# Minibinder mutations against a Bacillota phosphoesterase

A threonine on an exposed strand marked the middle of the binding site on this target, a phosphoesterase from Bacillota. Every structure and effect on binding described here was computed, and none came from an experiment.

Target sequence: MKIGVISDTHIPRASKAVPKEVFKIFSGAELIIHAGDIVEEAAIKELESIAPVIAVHGNRDSEELKSSLPENRILTLKGFRIGVLHGHGEKGTTLSRMPEFFKDEALDCIIFGHSHIPYNQMINNTLYFNPGSPTAKKRQKYPSVGIIVLDNEIHASIEYLQTK

Starting binder: MSIEEAREFYRRFREEAAGNLPFLEEDGENGVLLYFRRGGRLKPIRLPFPNRRDRREAVREYIRLYREWEERKRRQ

In silico complex, binder last:
């Protein structure tokens, strides 16, 4: 099962549209997971041309998206339990907030965003995965998205877009 | 909902959702959501499990049955 993982698109603010290269990278994905800071629903509709989208809201999302999307999700995909949270907050780092938020859940993977810092590490039998941002360049030299493949194991990669 | 009722629902759900991206979401006090893709969209079905312990058991049972079905497919 191929999953496209994307976060912090900030459309239309950071870009007019989802970058074209994302559609190539996400080709053949069966599901897309968006970890928040979408800004407006139009970005979800663009991604829906590839596959169904499961999303959470972030701190910069419109009031419409905040009212229609949950703050977090816990999914069971191919027998793996996967948490999704944007990860914004006042104390600590984005990464440090993830174990605290999900401390009682025993997840196989946690997908998060907010920091715009690609991250892909196994810690205590849980994969922590941040796809970075496909549009924002402020904290991130090269825009990125993620791919997760589920079979007998979780395989995850950061996919960098070429800079214009 | 009881675990026995959930098992029957999972069996029927798998038959209906075969090849249509079946998965589960835990939805807190609203219970468990079963998703599959129909007409390019995700369609949720809610199974009520207001008690957290029962929800966790229902999720564990889903994973157990899912793995059993995958193993059976490999033998065919």
């Amino acid at each position: 099962m191929k999953i496209g993982v994307i976060s912090d698109t900030h459309i239309p603010r950071a870009s007019k549209a989802v970058p074209k290269e994302v559609f190539k990278i996400f080709s053949g994905a069966e599901l897309i997971i968006h970890a928040g800071d979408i800004v407006e629903e139009a970005a979800i509709k663009e991604l829906e041309s590839i596959a169904p989208v499961i999303a959470v809201h972030g701190n910069r999302d419109s009031e419409e998206l905040k009212s229609s999307l949950p703050e977090n999700r816990i999914l069971t995909l191919k027998g793996f339990r996967i948490g999704v949270l944007h990860g914004h907050g006042e104390k600590g780092t984005t990464l440090s907030r993830m174990p605290e938020f999900f401390k009682d859940e025993a997840l196989d993977c946690i997908i998060f965003g907010h920091s715009h810092i690609p991250y892909n590490q196994m810690i205590n039998n849980t994969l922590y995965f941040n796809p970075g941002s496909p549009t924002a360049k402020k904290r991130q030299k090269y825009p990125s998205v993620g791919i997760i493949v589920l079979d007998n194991e979780i395989h995850a990669s950061i996919e960098y877009l070429q800079t214009k | 909902m009881s675990i026995e009722e959930a098992r029957e629902f999972y069996r029927r759900f798998r038959e209906e959702a075969a090849g249509n991206l079946p998965f589960l979401e835990e939805d807190g006090e609203n219970g468990v959501l079963l998703y599959f893709r129909r007409g390019g969209r995700l369609k949720p079905i809610r199974l009520p499990f207001p008690n957290r312990r029962d929800r966790r058991e229902a999720v564990r049972e889903y994973i157990r049955l899912y793995r059993e079905w995958e193993e059976r497919k490999r033998r065919q």

In the starting model, the binder's first strand paired with the target's strand through backbone hydrogen bonds, from binder Leu24 to target Thr76 and from binder Glu26 to target Ile74. The binder's second helix lay alongside. Each variant was built from and compared with the best design so far, called the reference.

## Arg67→Lys

Binder Arg67, in the second helix, only grazed target Gly79. Carrying Arg67→Lys, the binder formed a stronger predicted interaction than the starting design. Lysine kept both the charge and the marginal contact, leaving the gain unexplained. This variant became the reference.

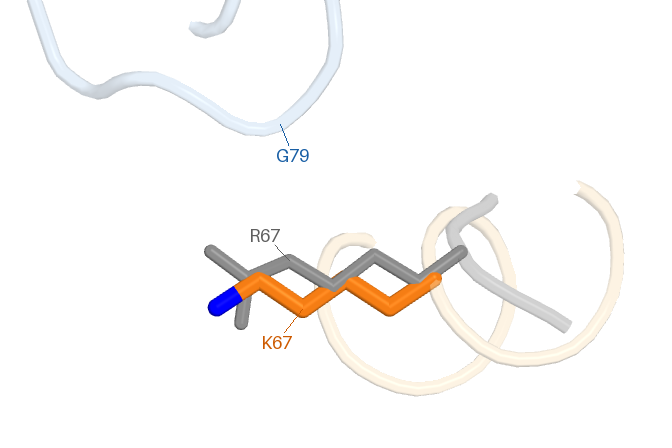
Arg67→Lys near target Gly79, with the old side chain gray, the new one orange and target residues blue. Throughout, dashed lines are the polar contacts of just the one model drawn; the text goes by what most predictions agree on, which may be fewer bonds.

## Ile63→Gln

Binder Ile63, in the same helix, rested against target Thr76 and Arg81. With Ile63→Gln, the binder ended up binding far worse in the prediction. Glutamine reached target Gly79, hydrogen bonding to its backbone, and still met Arg81, but it left Thr76. The polar bond apparently could not replace isoleucine's close nonpolar fit.

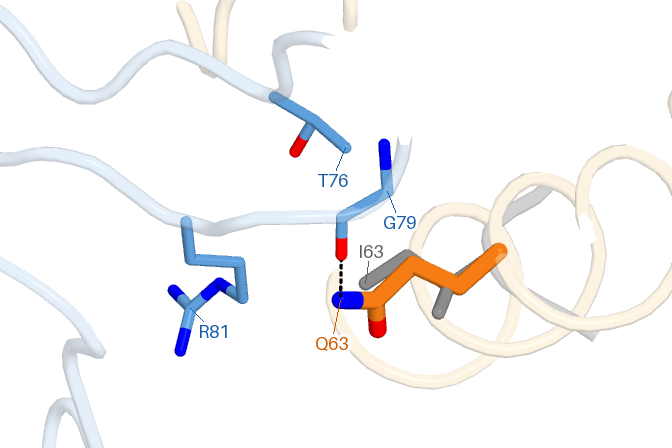
Ile63→Gln with target Thr76, Gly79 and Arg81.

## Phe23→Arg and Tyr66→Lys

Binder Phe23, on the first strand, covered target Leu31, Ile54 and Leu77, while helical Tyr66 lay against target Lys78 and Gly79. When Phe23→Arg and Tyr66→Lys were introduced, predicted binding declined sharply. The binder could not be placed reliably. Positive charge on a hydrophobic patch or beside a lysine could have been responsible.

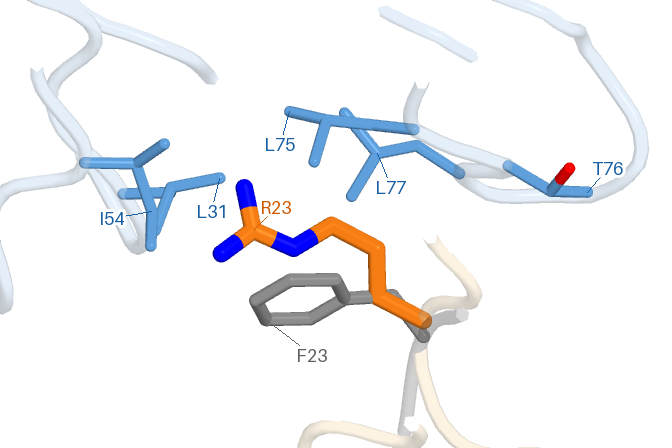
Phe23→Arg, overlaid on the earlier design's pose, with target Leu31, Ile54 and Leu77.

## Glu25→Gln and Tyr66→Arg

Binder Glu25, on the first strand, lay across target Arg73 and Leu75 and formed a salt bridge with the arginine, while Tyr66 met target Lys78 and Gly79. The computed result of Glu25→Gln with Tyr66→Arg was much weaker binding. Glutamine reduced the salt bridge to a hydrogen bond, and arginine merely brushed Lys78. Binder Tyr35 gained contacts, but binder Arg56 lost its salt bridge to target Glu105. Both mutations made the binder more positive near basic residues, which may have hurt.

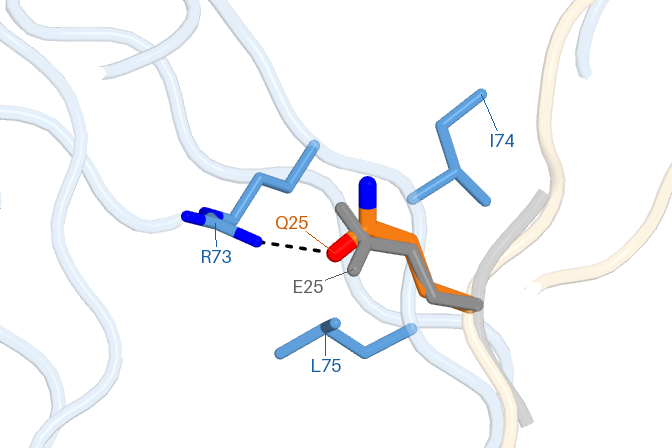
Glu25→Gln with target Arg73, Ile74 and Leu75.

## Glu26→Phe and Leu42→Gly

Besides pairing with target Ile74, binder Glu26 formed a salt bridge with target Arg81, close to the like-charged Glu105. Binder Leu42, in a loop, touched target Pro52 and Ile54. Against the reference, Glu26→Phe with Leu42→Gly was predicted to lose heavily on binding. No dependable pose emerged, perhaps because a charge pair and a hydrophobic contact were removed together.

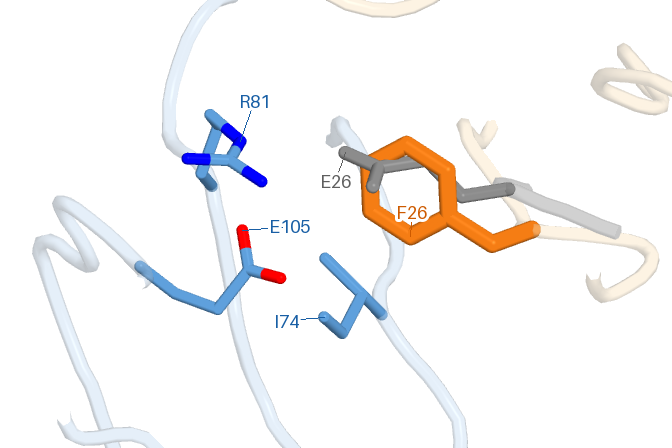
Glu26→Phe, overlaid on the earlier design's pose, with target Ile74, Arg81 and Glu105.

## Glu26→Ala

Binder Glu26, with its contacts to target Ile74 and Arg81, was next changed alone. Carrying Glu26→Ala, the binder formed a far weaker modelled interaction. The backbone bond survived, but the salt bridge and packing against Ile74 vanished, and binder Leu24 lost its packing against target Thr76. The glutamate's contacts evidently outweighed any repulsion from target Glu105.

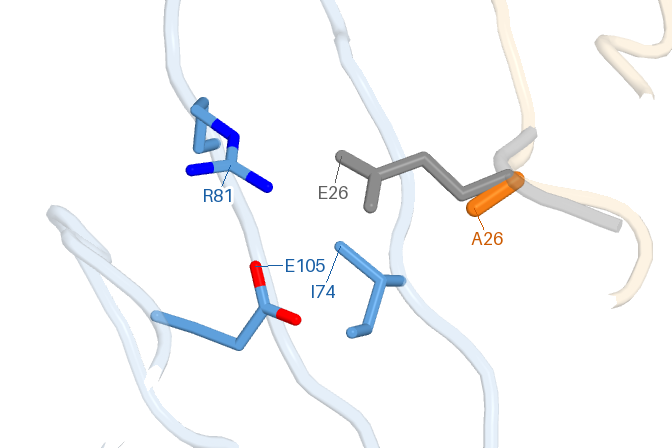
Glu26→Ala with target Ile74, Arg81 and Glu105.

## Glu25→Ala

Binder Glu25 engaged target Arg73 and Leu75. With Glu25→Ala, the binder ended up with worse predicted binding. Alanine lost both partners and gained a backbone hydrogen bond to target Thr76. Binder Leu21 left target Met1, Glu30 and Leu31, while binder Phe23 picked up Met1 and Glu30. The strand seemed to have shifted, suggesting that the glutamate helped to position it.

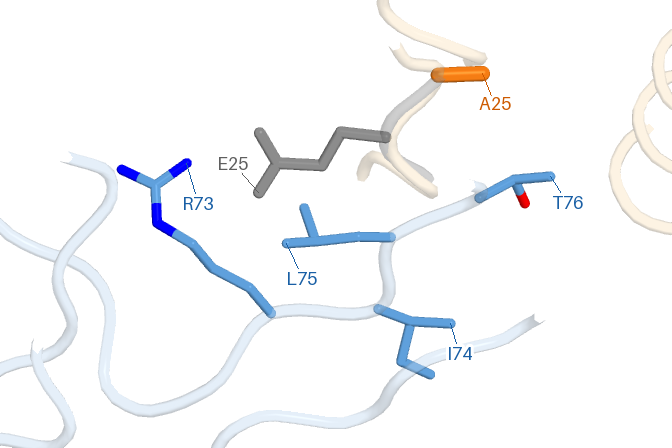
Glu25→Ala with target Arg73, Leu75 and Thr76.

## Leu42→Ile and Val59→Met

Binder Leu42 sat against target Pro52 and Ile54, and Val59, in the second helix, skimmed target Thr76 and Arg81. When Leu42→Ile and Val59→Met were introduced, predicted binding fell steeply. The complex had no trustworthy pose. Both side chains remained hydrophobic, so altered branching or length was a plausible cause.

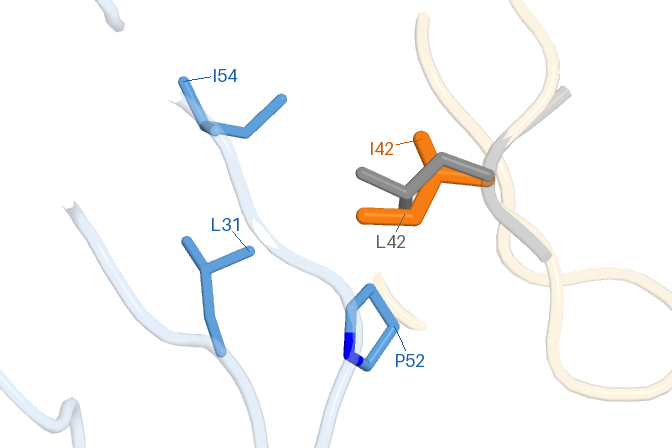
Leu42→Ile with target Leu31, Pro52 and Ile54.

## Leu24→Gln and Arg56→Glu

Binder Leu24 met target Thr76 with both backbone and side chain, and Arg56, in the second helix, formed a salt bridge with target Glu105. For Leu24→Gln with Arg56→Glu, the calculation gave much weaker binding. The binder's position became uncertain. Reversing the charge opposite Glu105 probably hurt, although the polar residue at position 24 could have sufficed.

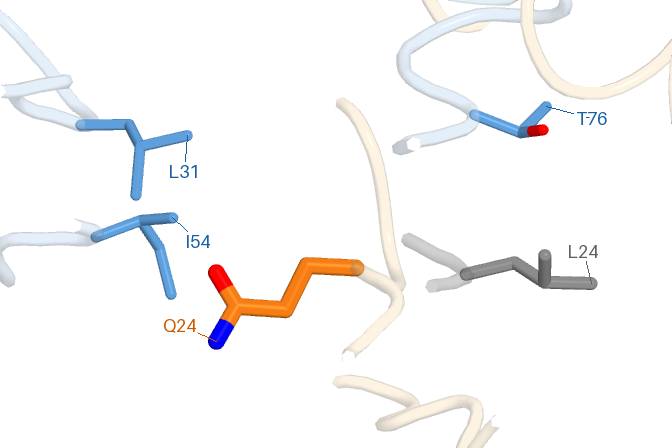
Leu24→Gln, overlaid on the earlier design's pose, with target Leu31, Ile54 and Thr76.

## Arg41→Gln and Ile63→Leu

Binder Arg41, in a loop, had no lasting contact with the target, whereas Ile63 touched target Thr76 and Arg81. Against the reference, Arg41→Gln with Ile63→Leu lost by a wide margin in predicted binding. Gln41 stayed clear of the target, and leucine kept isoleucine's partners and added Gly79. The contacts did not account for the loss.

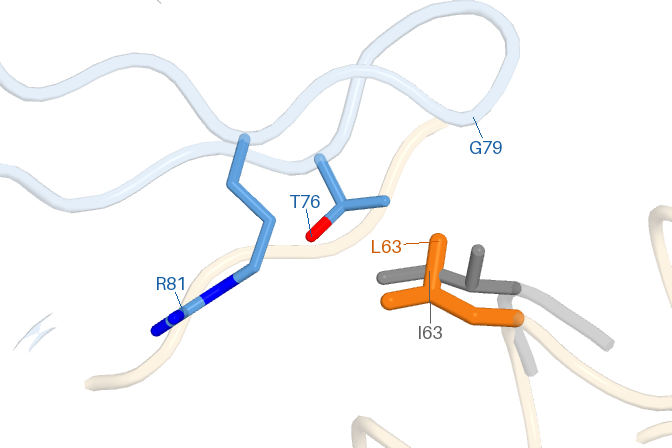
Ile63→Leu with target Thr76, Gly79 and Arg81.

## Arg14→Phe and Phe36→Ala

Neither binder Arg14, in the first helix, nor Phe36, in the second strand, touched the target consistently. Carrying Arg14→Phe and Phe36→Ala, the binder formed a stronger predicted interaction than the reference. The new residues also stayed off the interface, but binder Glu70 gained a salt bridge to target Lys78, and binder Tyr66 left target Gly79. Repacking within the binder may have adjusted its second helix. Both mutations were carried forward.

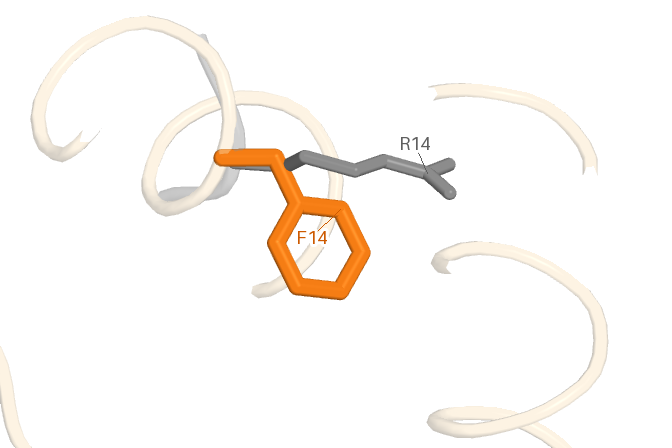
Arg14→Phe, with no target residue near enough to be drawn.

## Leu24→Gln

Binder Leu24, paired with and resting against target Thr76, was now mutated alone. With Leu24→Gln, the binder was expected to bind far worse. Glutamine retained both contacts and even added a hydrogen bond to Thr76. That bond perhaps failed to repay the cost of taking an amide out of water, or leucine's shape supported the binder's own fold.

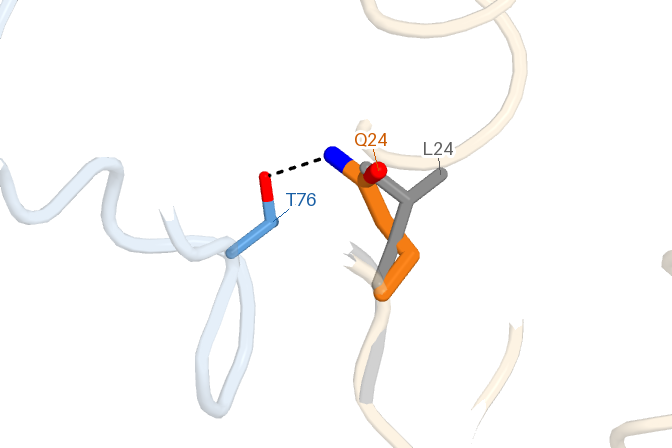
Leu24→Gln with target Thr76.

## Leu24→Thr and Tyr62→Ser

Binder Leu24 and Tyr62 met target Thr76 from the strand and the second helix, respectively. When Leu24→Thr and Tyr62→Ser were introduced, modelled binding dropped greatly. No convincing arrangement of the complex was found. The smaller polar side chains presumably left Thr76 poorly enclosed.

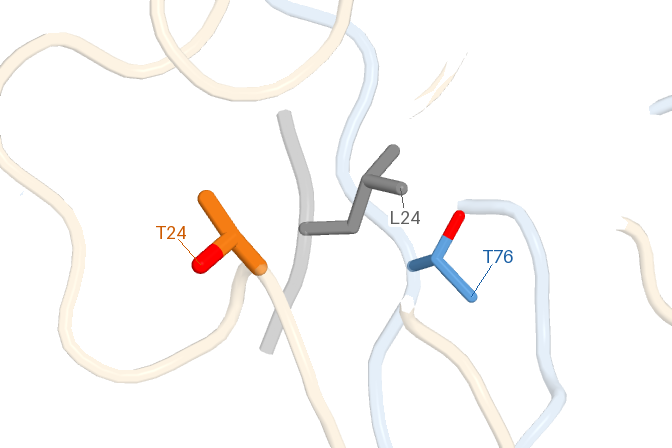
Leu24→Thr with target Thr76.

## Glu25→Ile and Tyr62→Asn

Binder Glu25 contacted target Arg73 and Leu75, and Tyr62 leaned on target Thr76. Much weaker binding was computed for Glu25→Ile with Tyr62→Asn. Isoleucine kept Leu75 but lost Arg73, asparagine scarcely reached Thr76, and binder Glu26 lost its packing against target Ile74. Either the missing charge or the missing ring could have driven the decline.

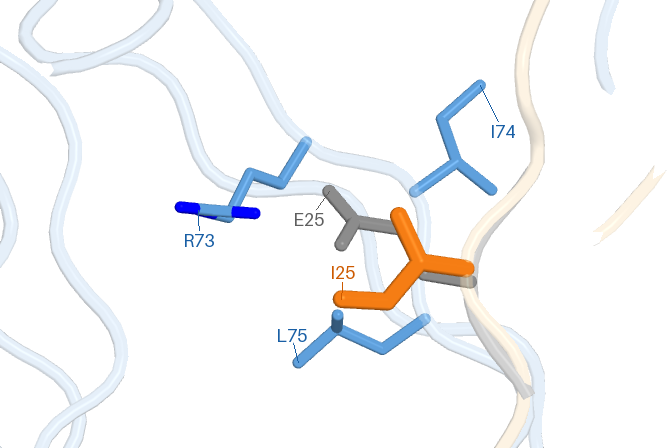
Glu25→Ile with target Arg73, Ile74 and Leu75.

## Val59→Trp and Tyr62→Thr

Binder Val59 lightly touched target Thr76 and Arg81, and Tyr62 rested against Thr76. Against the reference, Val59→Trp with Tyr62→Thr was a heavy predicted loss in binding. The model gave no reliable placement. Tryptophan may have crowded the space under the helix, while threonine was probably too short to replace tyrosine.

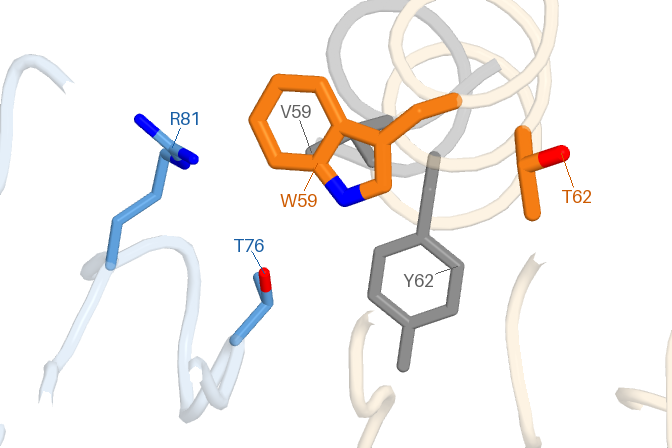
Val59→Trp and Tyr62→Thr with target Thr76 and Arg81.

## Leu24→Asn and Arg52→Lys

Binder Leu24 paired with target Thr76, and Arg52, in the second helix, brushed target Asp104 and Glu105. Carrying Leu24→Asn and Arg52→Lys, the binder formed a much weaker predicted interaction. Its pose was unresolved. Lysine preserved the charge at a peripheral position, so asparagine, polar and poorly suited to strands, was the likelier cause.

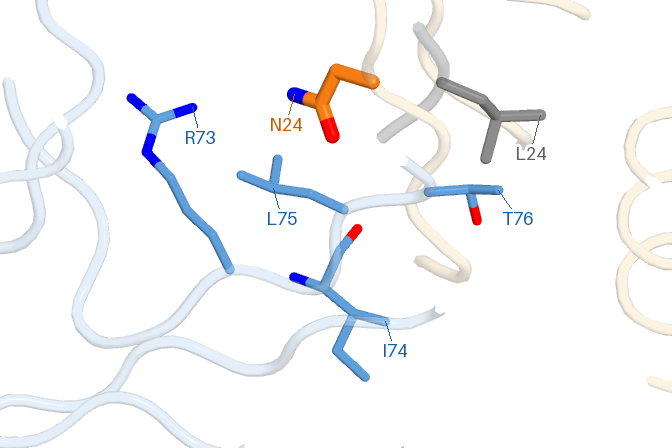
Leu24→Asn, overlaid on the earlier design's pose, with target Arg73, Ile74, Leu75 and Thr76.

## Leu24→Phe and Leu42→Ile

Binder Leu24 lay against target Thr76, and Leu42 against target Pro52 and Ile54. With Leu24→Phe and Leu42→Ile, the binder ended up far worse in predicted binding. It found no well-defined position. Hydrophobicity alone was apparently insufficient, although Leu42→Ile had appeared in an earlier losing pair and the ring could not be singled out.

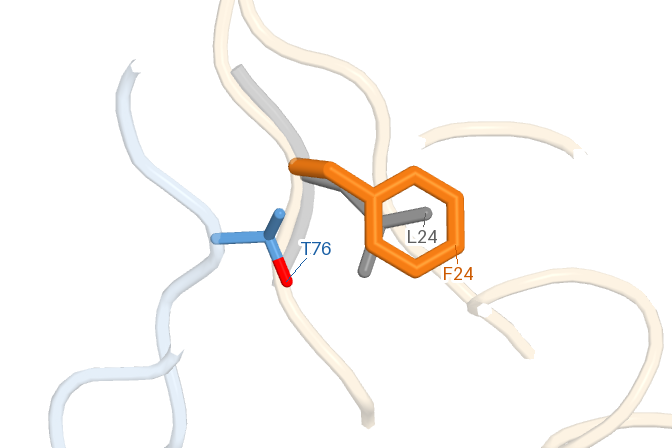
Leu24→Phe with target Thr76.

## Tyr10→Phe and Pro22→His

Binder Tyr10, in the first helix, and Pro22, in the first strand, made no persistent target contacts. When Tyr10→Phe and Pro22→His were introduced, predicted binding improved. Neither new residue engaged the target, but binder Phe23 now reached target Leu75. Binder Leu21 left target Glu30, binder Leu42 left target Ile54, and binder Arg55 approached the like-charged target Arg81. Removing proline may have let the strand settle differently, though the mutations were not separated. Both joined the reference.

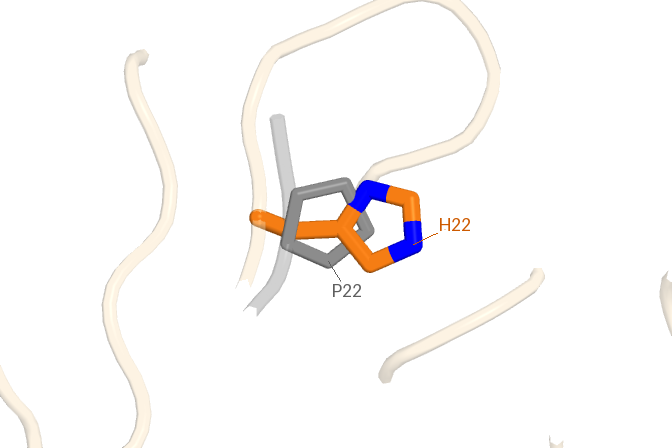
Pro22→His, with no target residue near enough to be drawn.

## Phe23→Lys and Glu25→Asp

Binder Phe23 covered target Leu31, Ile54, Leu75 and Leu77, while Glu25 touched Leu75 and formed the salt bridge to target Arg73. The computed effect of Phe23→Lys with Glu25→Asp was far weaker binding. No credible pose remained. Lysine probably suited the hydrophobic patch poorly, and the shorter aspartate may have struggled to reach Arg73.

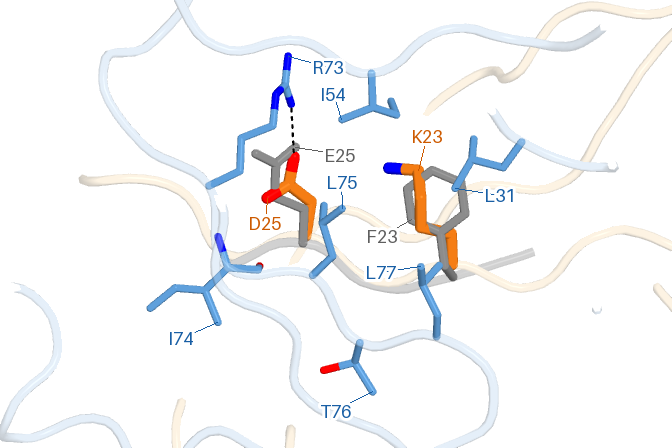
Phe23→Lys and Glu25→Asp with target Leu31, Ile54, Arg73, Leu75 and Leu77.

## The final design

The best design combined Tyr10→Phe, Arg14→Phe, Pro22→His, Phe36→Ala and Arg67→Lys. Its interface was modelled with confidence, and its predicted binding was far better than at the start.

Final binder: MSIEEAREFFRRFFEEAAGNLHFLEEDGENGVLLYARRGGRLKPIRLPFPNRRDRREAVREYIRLYKEWEERKRRQ

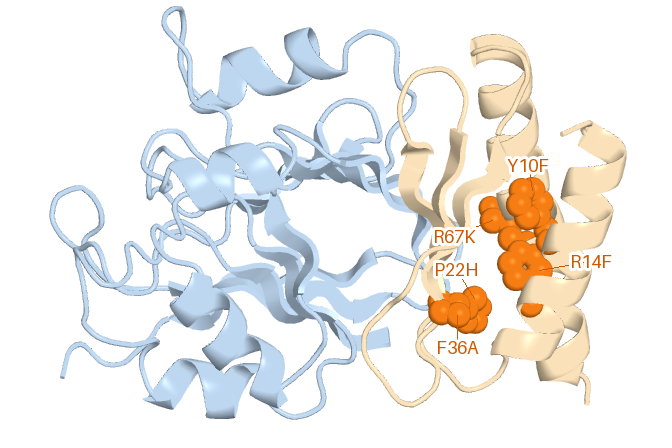
The final complex, with the target pale blue, the binder pale orange and side chains that differ from the start as orange spheres.

## What the predictions favored

The predictions favored a binder strand paired with target Ile74 and Thr76. Single mutations gave the clearest evidence, supporting binder Leu24 and Ile63 around target Thr76, and glutamates at binder positions 25 and 26 opposite target Arg73 and Arg81.

Paired mutations suggested, less firmly, keeping binder Phe23 over the target's hydrophobic patch, Leu42 at target Pro52, a compact Val59 and aromatic Tyr62 near target Thr76, Arg56 opposite target Glu105, and Tyr66 beside target Lys78.

The changes to avoid were trading nonpolar packing for a hydrogen bond, removing the strand's acidic side chains and, probably, placing positive charge on the hydrophobic patch. Every predicted gain came from positions with little or no target contact, with the residues that carried the interface left intact.